The target was a transposon protein from Caballeronia.

Target sequence: MTAGQMLLDGASVEAVAEQLHLSTQTVKRYRAIVSAGGLEALQKMGVGGRSSVLDQEALEWIASALKGPARAHGFESDAWTNARLRALIERRYGVRFSRVYIWQIATNLGLGHLLSKSRR

Starting minibinder sequence: SEEYVREMFEELRENYPELASLIEQLRNIGFPTEELIMMYDYLLKNPSPKIVEKMKEMVRDLLEEQ

A model of the two together, with the target as the first chain:
Amino acid sequence: MTAGQMLLDGASVEAVAEQLHLSTQTVKRYRAIVSAGGLEALQKMGVGGRSSVLDQEALEWIASALKGPARAHGFESDAWTNARLRALIERRYGVRFSRVYIWQIATNLGLGHLLSKSRR
Amino acid sequence: SEEYVREMFEELRENYPELASLIEQLRNIGFPTEELIMMYDYLLKNPSPKIVEKMKEMVRDLLEEQ
Repeated sequence: MTAGQMLLDGASVEAVAEQLHLSTQTVKRYRAIVSAGGLEALQKMGVGGRSSVLDQEALEWIASALKGPARAHGFESDAWTNARLRALIERRYGVRFSRVYIWQIATNLGLGHLLSKSRR
Repeated sequence: SEEYVREMFEELRENYPELASLIEQLRNIGFPTEELIMMYDYLLKNPSPKIVEKMKEMVRDLLEEQ
């Protein structure tokens, strides 16, 4: 179920954020868009349209990206951070996950050690 | 709910006192409660000492970004 459909069904911001692993700020923005222009408005933005969890193919691609330099994906240094991984996933898959869920993705892949502090 | 969060912190303080202190610091600076709950739920499913240490590191990084 998509974020837009859940919001139309009356789900709270917190329920949507928890179920879809999105930041609450992202869900509030989606709610405002849906309230102003319906599901069509949200779909035209190219976000919140697919509800599917990252499948195995996506996770393999993410793992491959993390094992290479972040600069190969348009970042200004070779280091990966939580913010860069979140941006990578958002750019590629259209979903802005919460920072804690980004950490969980990397940890479940066994690659959490590749994420450095943002100050590096 | 407030009661769930209160019980969550009581359990964290009892079983993981250093991590509990770090997560309380995130709460005190306004970090979203839903993400604190996600940390707790992940720990319940993955209670190894290695995960606890990685989570402490992640929480410290989040605190330093503020």

Every structure and every effect on binding described here came from computation, and none was measured.

With the swap M38E in place, the target was predicted to be engaged better than by the starting design. In the binder's third helix, methionine had rested against the target's V100 and Y101. Glutamate instead made a hydrogen bond to target S98, while its backbone made another to Q104. The binder also shifted, so that its D41 no longer sat near the like charge of target E18. Both the new bonds and the relief of that repulsion may have helped. This mutant became the current lead.

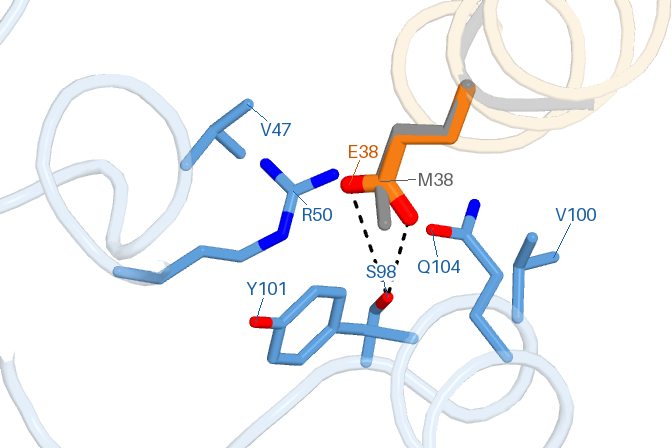
Close-up of M38E, with the old side chain in gray, the new one in orange, and target residues including S98, V100, Y101 and Q104 in blue. Dashes in these pictures mark polar contacts in a single prediction; only those that persist from model to model count as bonds in the text.

For the binder carrying L44M, the computed association with the target was on par with the current lead. This third-helix leucine had only grazed target S23, and methionine found no lasting partner. The binder moved, bringing its E34 against target E18 and T24 and its E38 into a hydrogen bond with target H21. Those extra contacts brought no net gain, and leucine stayed.

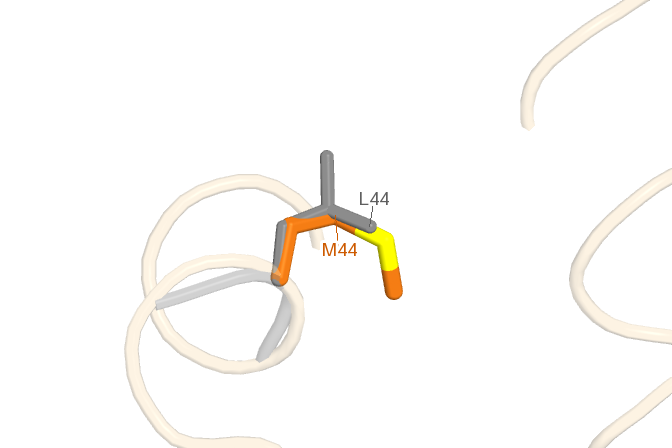
Close-up of L44M, with no target residue near enough to be drawn.

When T33E was engineered into the binder, the target was predicted to find it an essentially unchanged partner. Neither threonine nor glutamate kept up a contact with the target from this spot in the third helix, although the binder's placement changed. The added charge apparently had nothing to work with, and the swap was not kept.

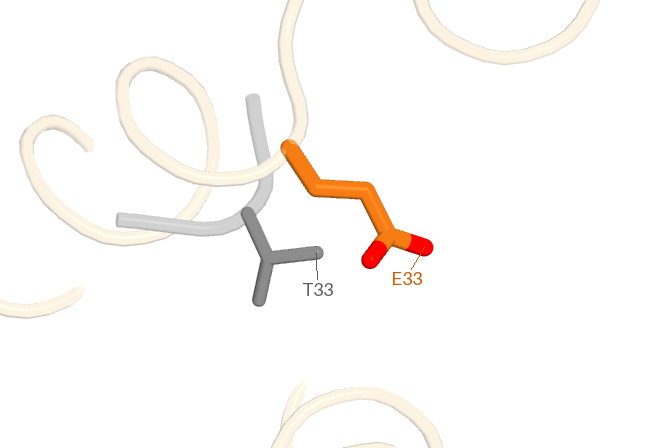
Close-up of T33E, where no target residue lies close enough to appear.

What the E38P mutant did to predicted binding, relative to the current lead, was reduce it sharply. Glutamate had bonded to target S98 through its side chain and to Q104 through its backbone, whereas the proline mutant could not be placed reliably on the target. Proline has no polar side chain to offer S98, and its ring and missing amide hydrogen may also have distorted the third helix.

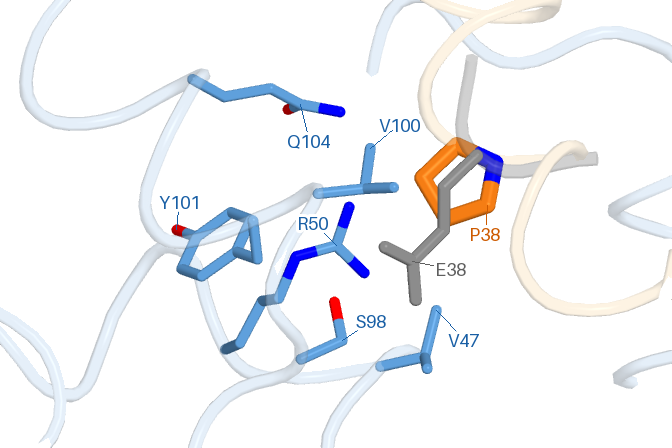
Close-up of E38P among target residues including S98, V100, Y101 and Q104.

As far as modelled binding went, E35F was highly detrimental. In the current lead, E35 of the third helix lay against target S98 and V100, hydrogen-bonded to the backbone of R99 and V100, and formed a salt bridge with R99. With phenylalanine, no convincing complex emerged. A nonpolar ring can supply neither those bonds nor the charge, which likely accounted for the loss.

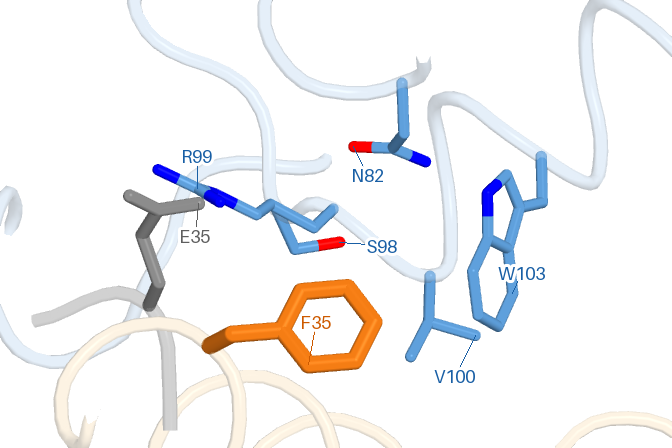
Close-up of E35F with target N82, S98, R99, V100 and W103.

Y42Q probably impaired binding, and by a wide computed margin. The binder's tyrosine had reached from the third helix across target W103, Q104, T107 and N108, with a hydrogen bond to N108. Glutamine left the binding arrangement uncertain. Since glutamine can also form hydrogen bonds, the result suggested that this patch needed the breadth and reach of the aromatic side chain.

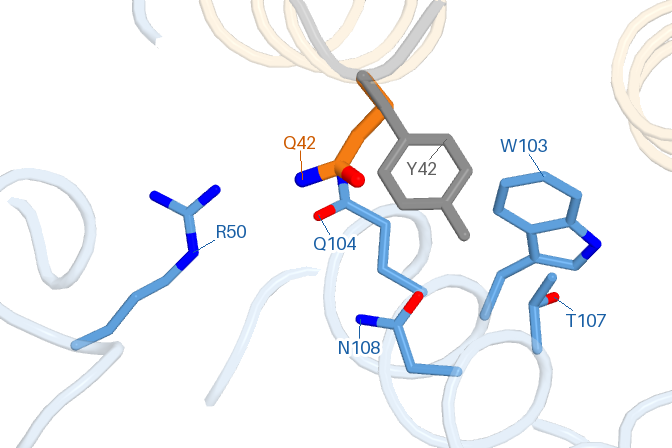
Close-up of Y42Q beside target residues including W103, Q104, T107 and N108.

With E38W in place, the target was engaged far worse than by the current lead, according to the prediction. No dependable arrangement replaced the one in which glutamate had bonded to target S98 and Q104. Tryptophan was plausibly too bulky for this site, and it could not accept a hydrogen bond as a carboxylate does.

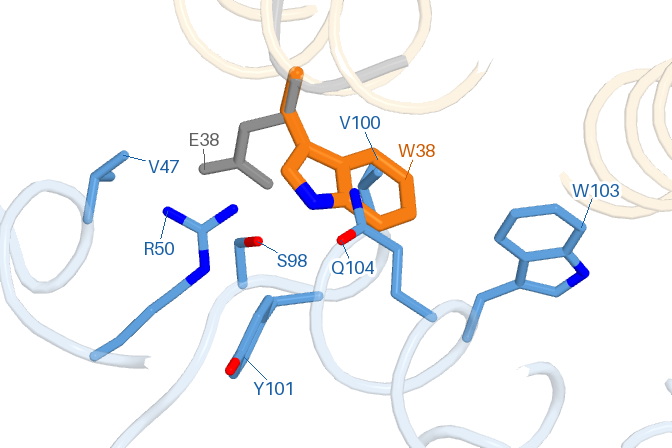
Close-up of E38W with target residues including S98, V100, Y101, W103 and Q104.

For the binder carrying E38T, the predicted association was disfavored relative to the current lead. The binder settled in a different position, where threonine touched target V100 and preserved the backbone hydrogen bond to Q104. The bond to target S98 was gone, however. Threonine was presumably too short to reach it, which pointed to that bond as part of glutamate's value.

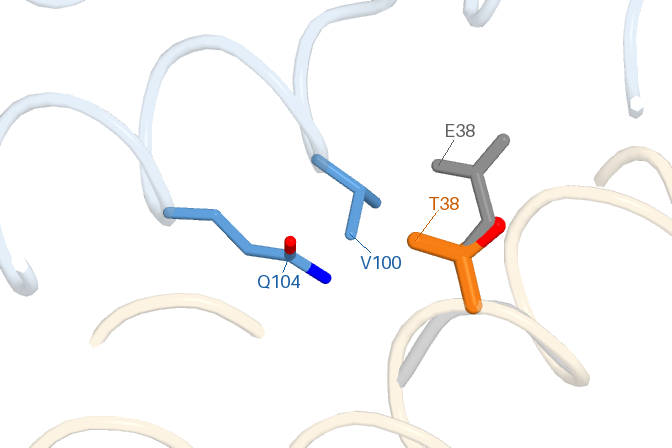
Close-up of E38T next to target V100 and Q104.

When E35I was built into the binder, the target was expected to find it a much looser partner than the current lead. Isoleucine might in principle have suited the hydrophobic target V100, but the mutant had no well-defined place on the target. Nonpolar contact apparently could not make up for glutamate's bonds to the target backbone and its pairing with R99.

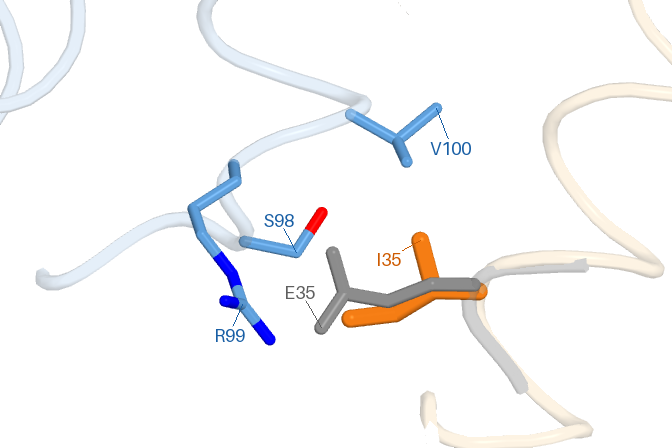
Close-up of E35I with target S98, R99 and V100.

What E35S did to computed binding was cut it far below that of the current lead, leaving no trustworthy picture of the complex. Serine can form hydrogen bonds, but it is short and neutral. It probably could not span the distance to the backbone of target R99 and V100 as glutamate had.

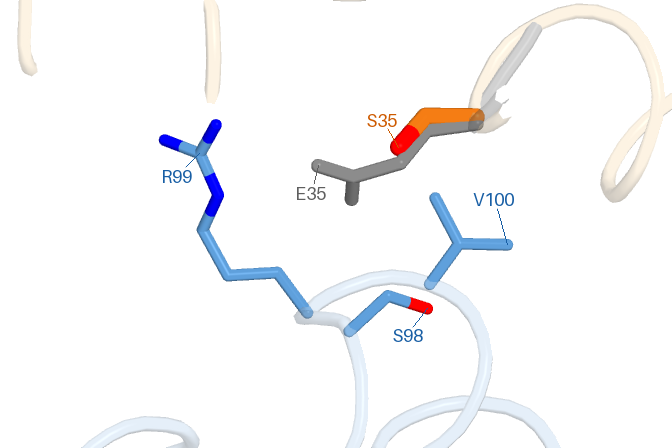
Close-up of E35S beside target S98, R99 and V100.

As far as binding the target went, E35N was predicted to be strongly detrimental. Again the binder's position could not be established. Asparagine offers a hydrogen-bond acceptor, but it is one carbon shorter than glutamate and has no charge to pair with target R99. Polarity alone did not seem to be enough here.

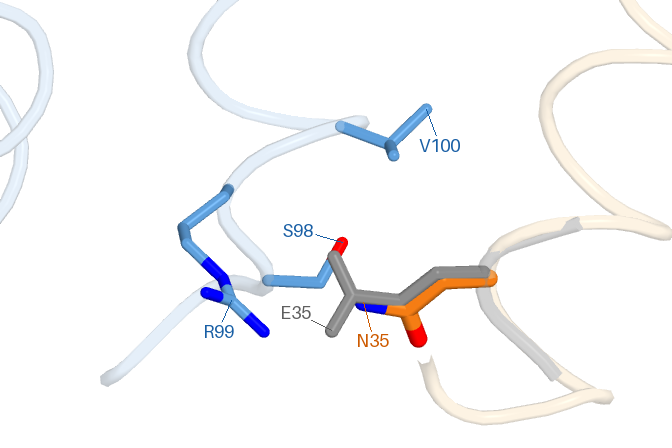
Close-up of E35N, showing target S98, R99 and V100.

E35W probably impaired binding severely, judging by the prediction. Tryptophan's large surface gave no credible complex in exchange for glutamate's contacts with target S98, R99 and V100. Aromatic, aliphatic and small polar replacements had now all fared badly, suggesting that the site called for glutamate's combination of reach and negative charge.

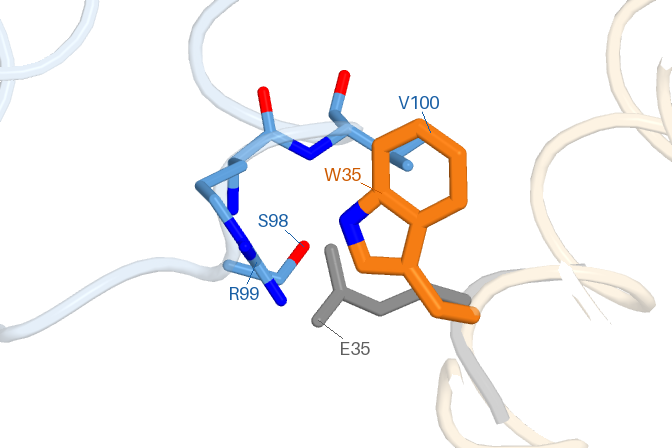
Close-up of E35W alongside target S98, R99 and V100.

With D61Q in place, the modelled target was engaged less well than by the current lead. Aspartate, in the binder's fourth helix, had lain against target K117, whereas glutamine held no persistent contact. The binder also moved, gaining a hydrogen bond from its E38 to target H21 but bringing its D41 back near target E18. Losing an acid beside the lysine and restoring that repulsion could both have contributed.

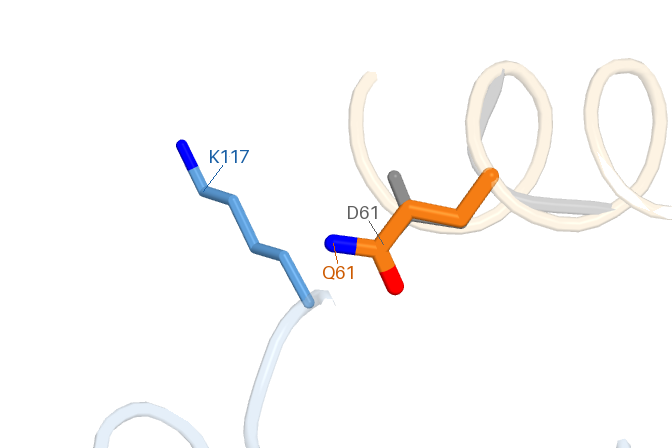
Close-up of D61Q with target K117.

For the binder carrying L62F, the predicted association was strongly favored over the current lead. Leucine in the fourth helix had only brushed target R99, but phenylalanine packed against it, and the binder took up a new position. A flat aromatic ring suits arginine, since it can lie along the side chain and attract its positive charge. That contact, perhaps together with the repositioning, was the likely source of the gain. This mutant, carrying M38E+L62F, became the current lead.

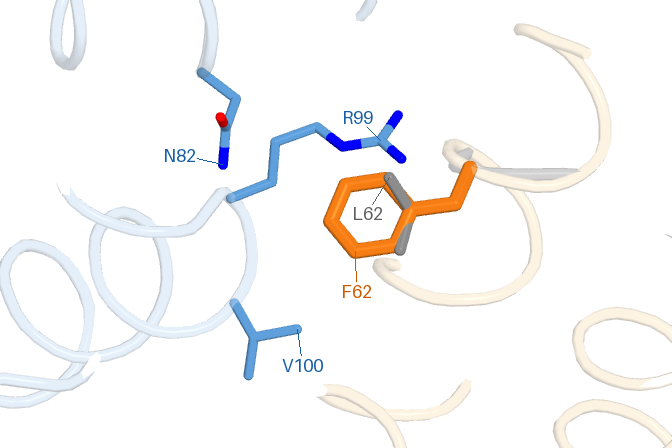
Close-up of L62F with target N82, R99 and V100.

When F31R was engineered into this new lead, the target was predicted to find it a far looser partner. From a loop of the binder, F31 had nestled against target R99 and V100, and with arginine there was no reliable docked arrangement. The swap likely removed hydrophobic cover from V100 while setting a positive charge beside that of R99.

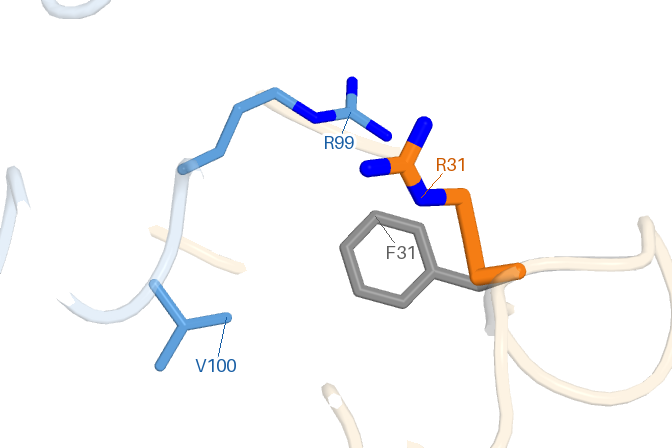
Close-up of F31R next to target R99 and V100.

What the E34R mutant did to modelled binding, relative to the current lead, was reduce it greatly. In that lead, E34 of the third helix fitted against target I33, G37 and A41. With arginine, the binder shifted and this residue made only a glancing contact with target E18. Glutamate had formed no salt bridge here, so a poor fit of the longer side chain may have mattered as much as the reversed charge.

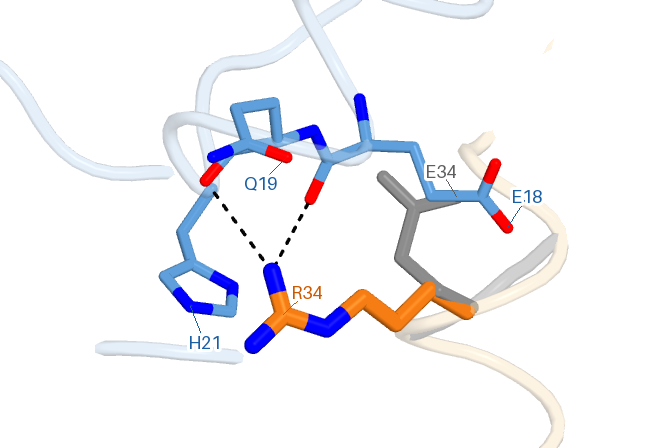
Close-up of E34R with target E18, Q19 and H21.

As far as computed binding went, D41M was detrimental. This third-helix aspartate had faced a like charge in the starting design, but in the current lead it leaned on target R29 and formed a salt bridge with it. Methionine made no stable contact, so the lost charge pair was the probable cause. The worth of a charge seemed to depend on where the binder sat.

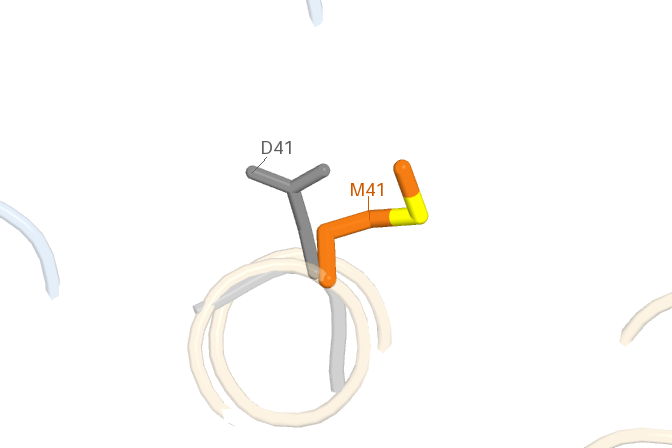
Close-up of D41M, with no target residue within drawing distance.

E38D probably impaired binding, with a large predicted drop from the current lead. There, glutamate touched target M45 and V100 and hydrogen-bonded to S98 and the backbone of Y101. Aspartate kept the charge, yet it yielded no clear binding mode. Being one carbon shorter, it presumably could not carry its carboxylate as far as those partners.

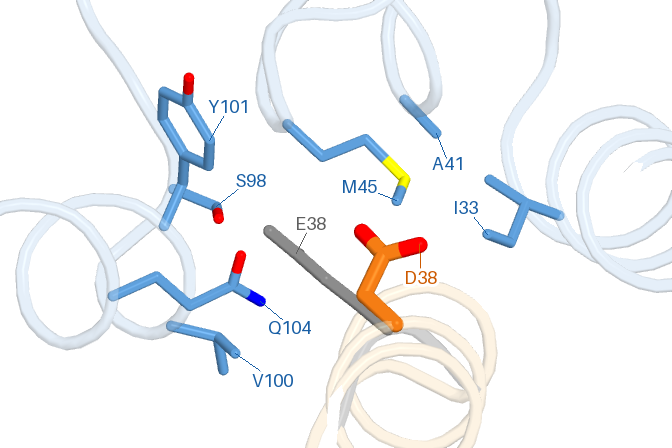
Close-up of E38D among target residues including M45, S98, V100 and Y101.

The best design overall was M38E+L62F, which was predicted to bind far better than the starting design and whose interface was modelled with confidence.

Final sequence: SEEYVREMFEELRENYPELASLIEQLRNIGFPTEELIEMYDYLLKNPSPKIVEKMKEMVRDFLEEQ

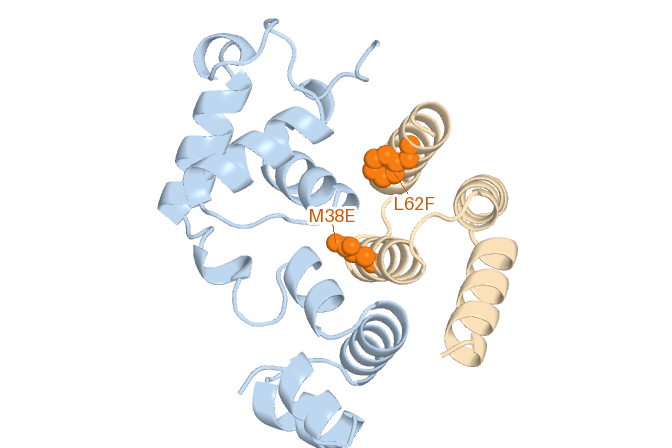
The whole final complex, with the target in pale blue, the binder in pale orange, and the side chains changed by M38E+L62F as orange spheres.

Taken together, the predictions favored a binder whose third helix presented two glutamates to the target stretch from S98 to Y101. At binder position 38, glutamate outdid every alternative tried, apparently because it had the length and the chemistry to bond with S98 and the nearby backbone. Glutamate was just as strongly preferred at position 35, although its replacements were tested before L62F, and in the final complex it showed only packing against target S98 and V100.

Around that pair, the predictions favored aromatic side chains on the binder: phenylalanine at 62 against target R99, phenylalanine at 31 against R99 and V100, and tyrosine at 42 across W103, Q104 and N108. They also favored keeping the binder's acids, with D41 paired to target R29, D61 beside target K117, and E34 against target I33, G37 and A41. Other contacts, such as those of binder M55 and M58 with target W103, went untested. The swaps at binder positions 33 and 44 were neutral, but both came before those residues had settled against the target.

The changes to avoid, by these predictions, were shortening either central glutamate or trading it for a hydrophobic residue, putting proline at 38, giving up the ring at 42, removing the negative charge at 41 or 61, and placing arginine at 31 or 34.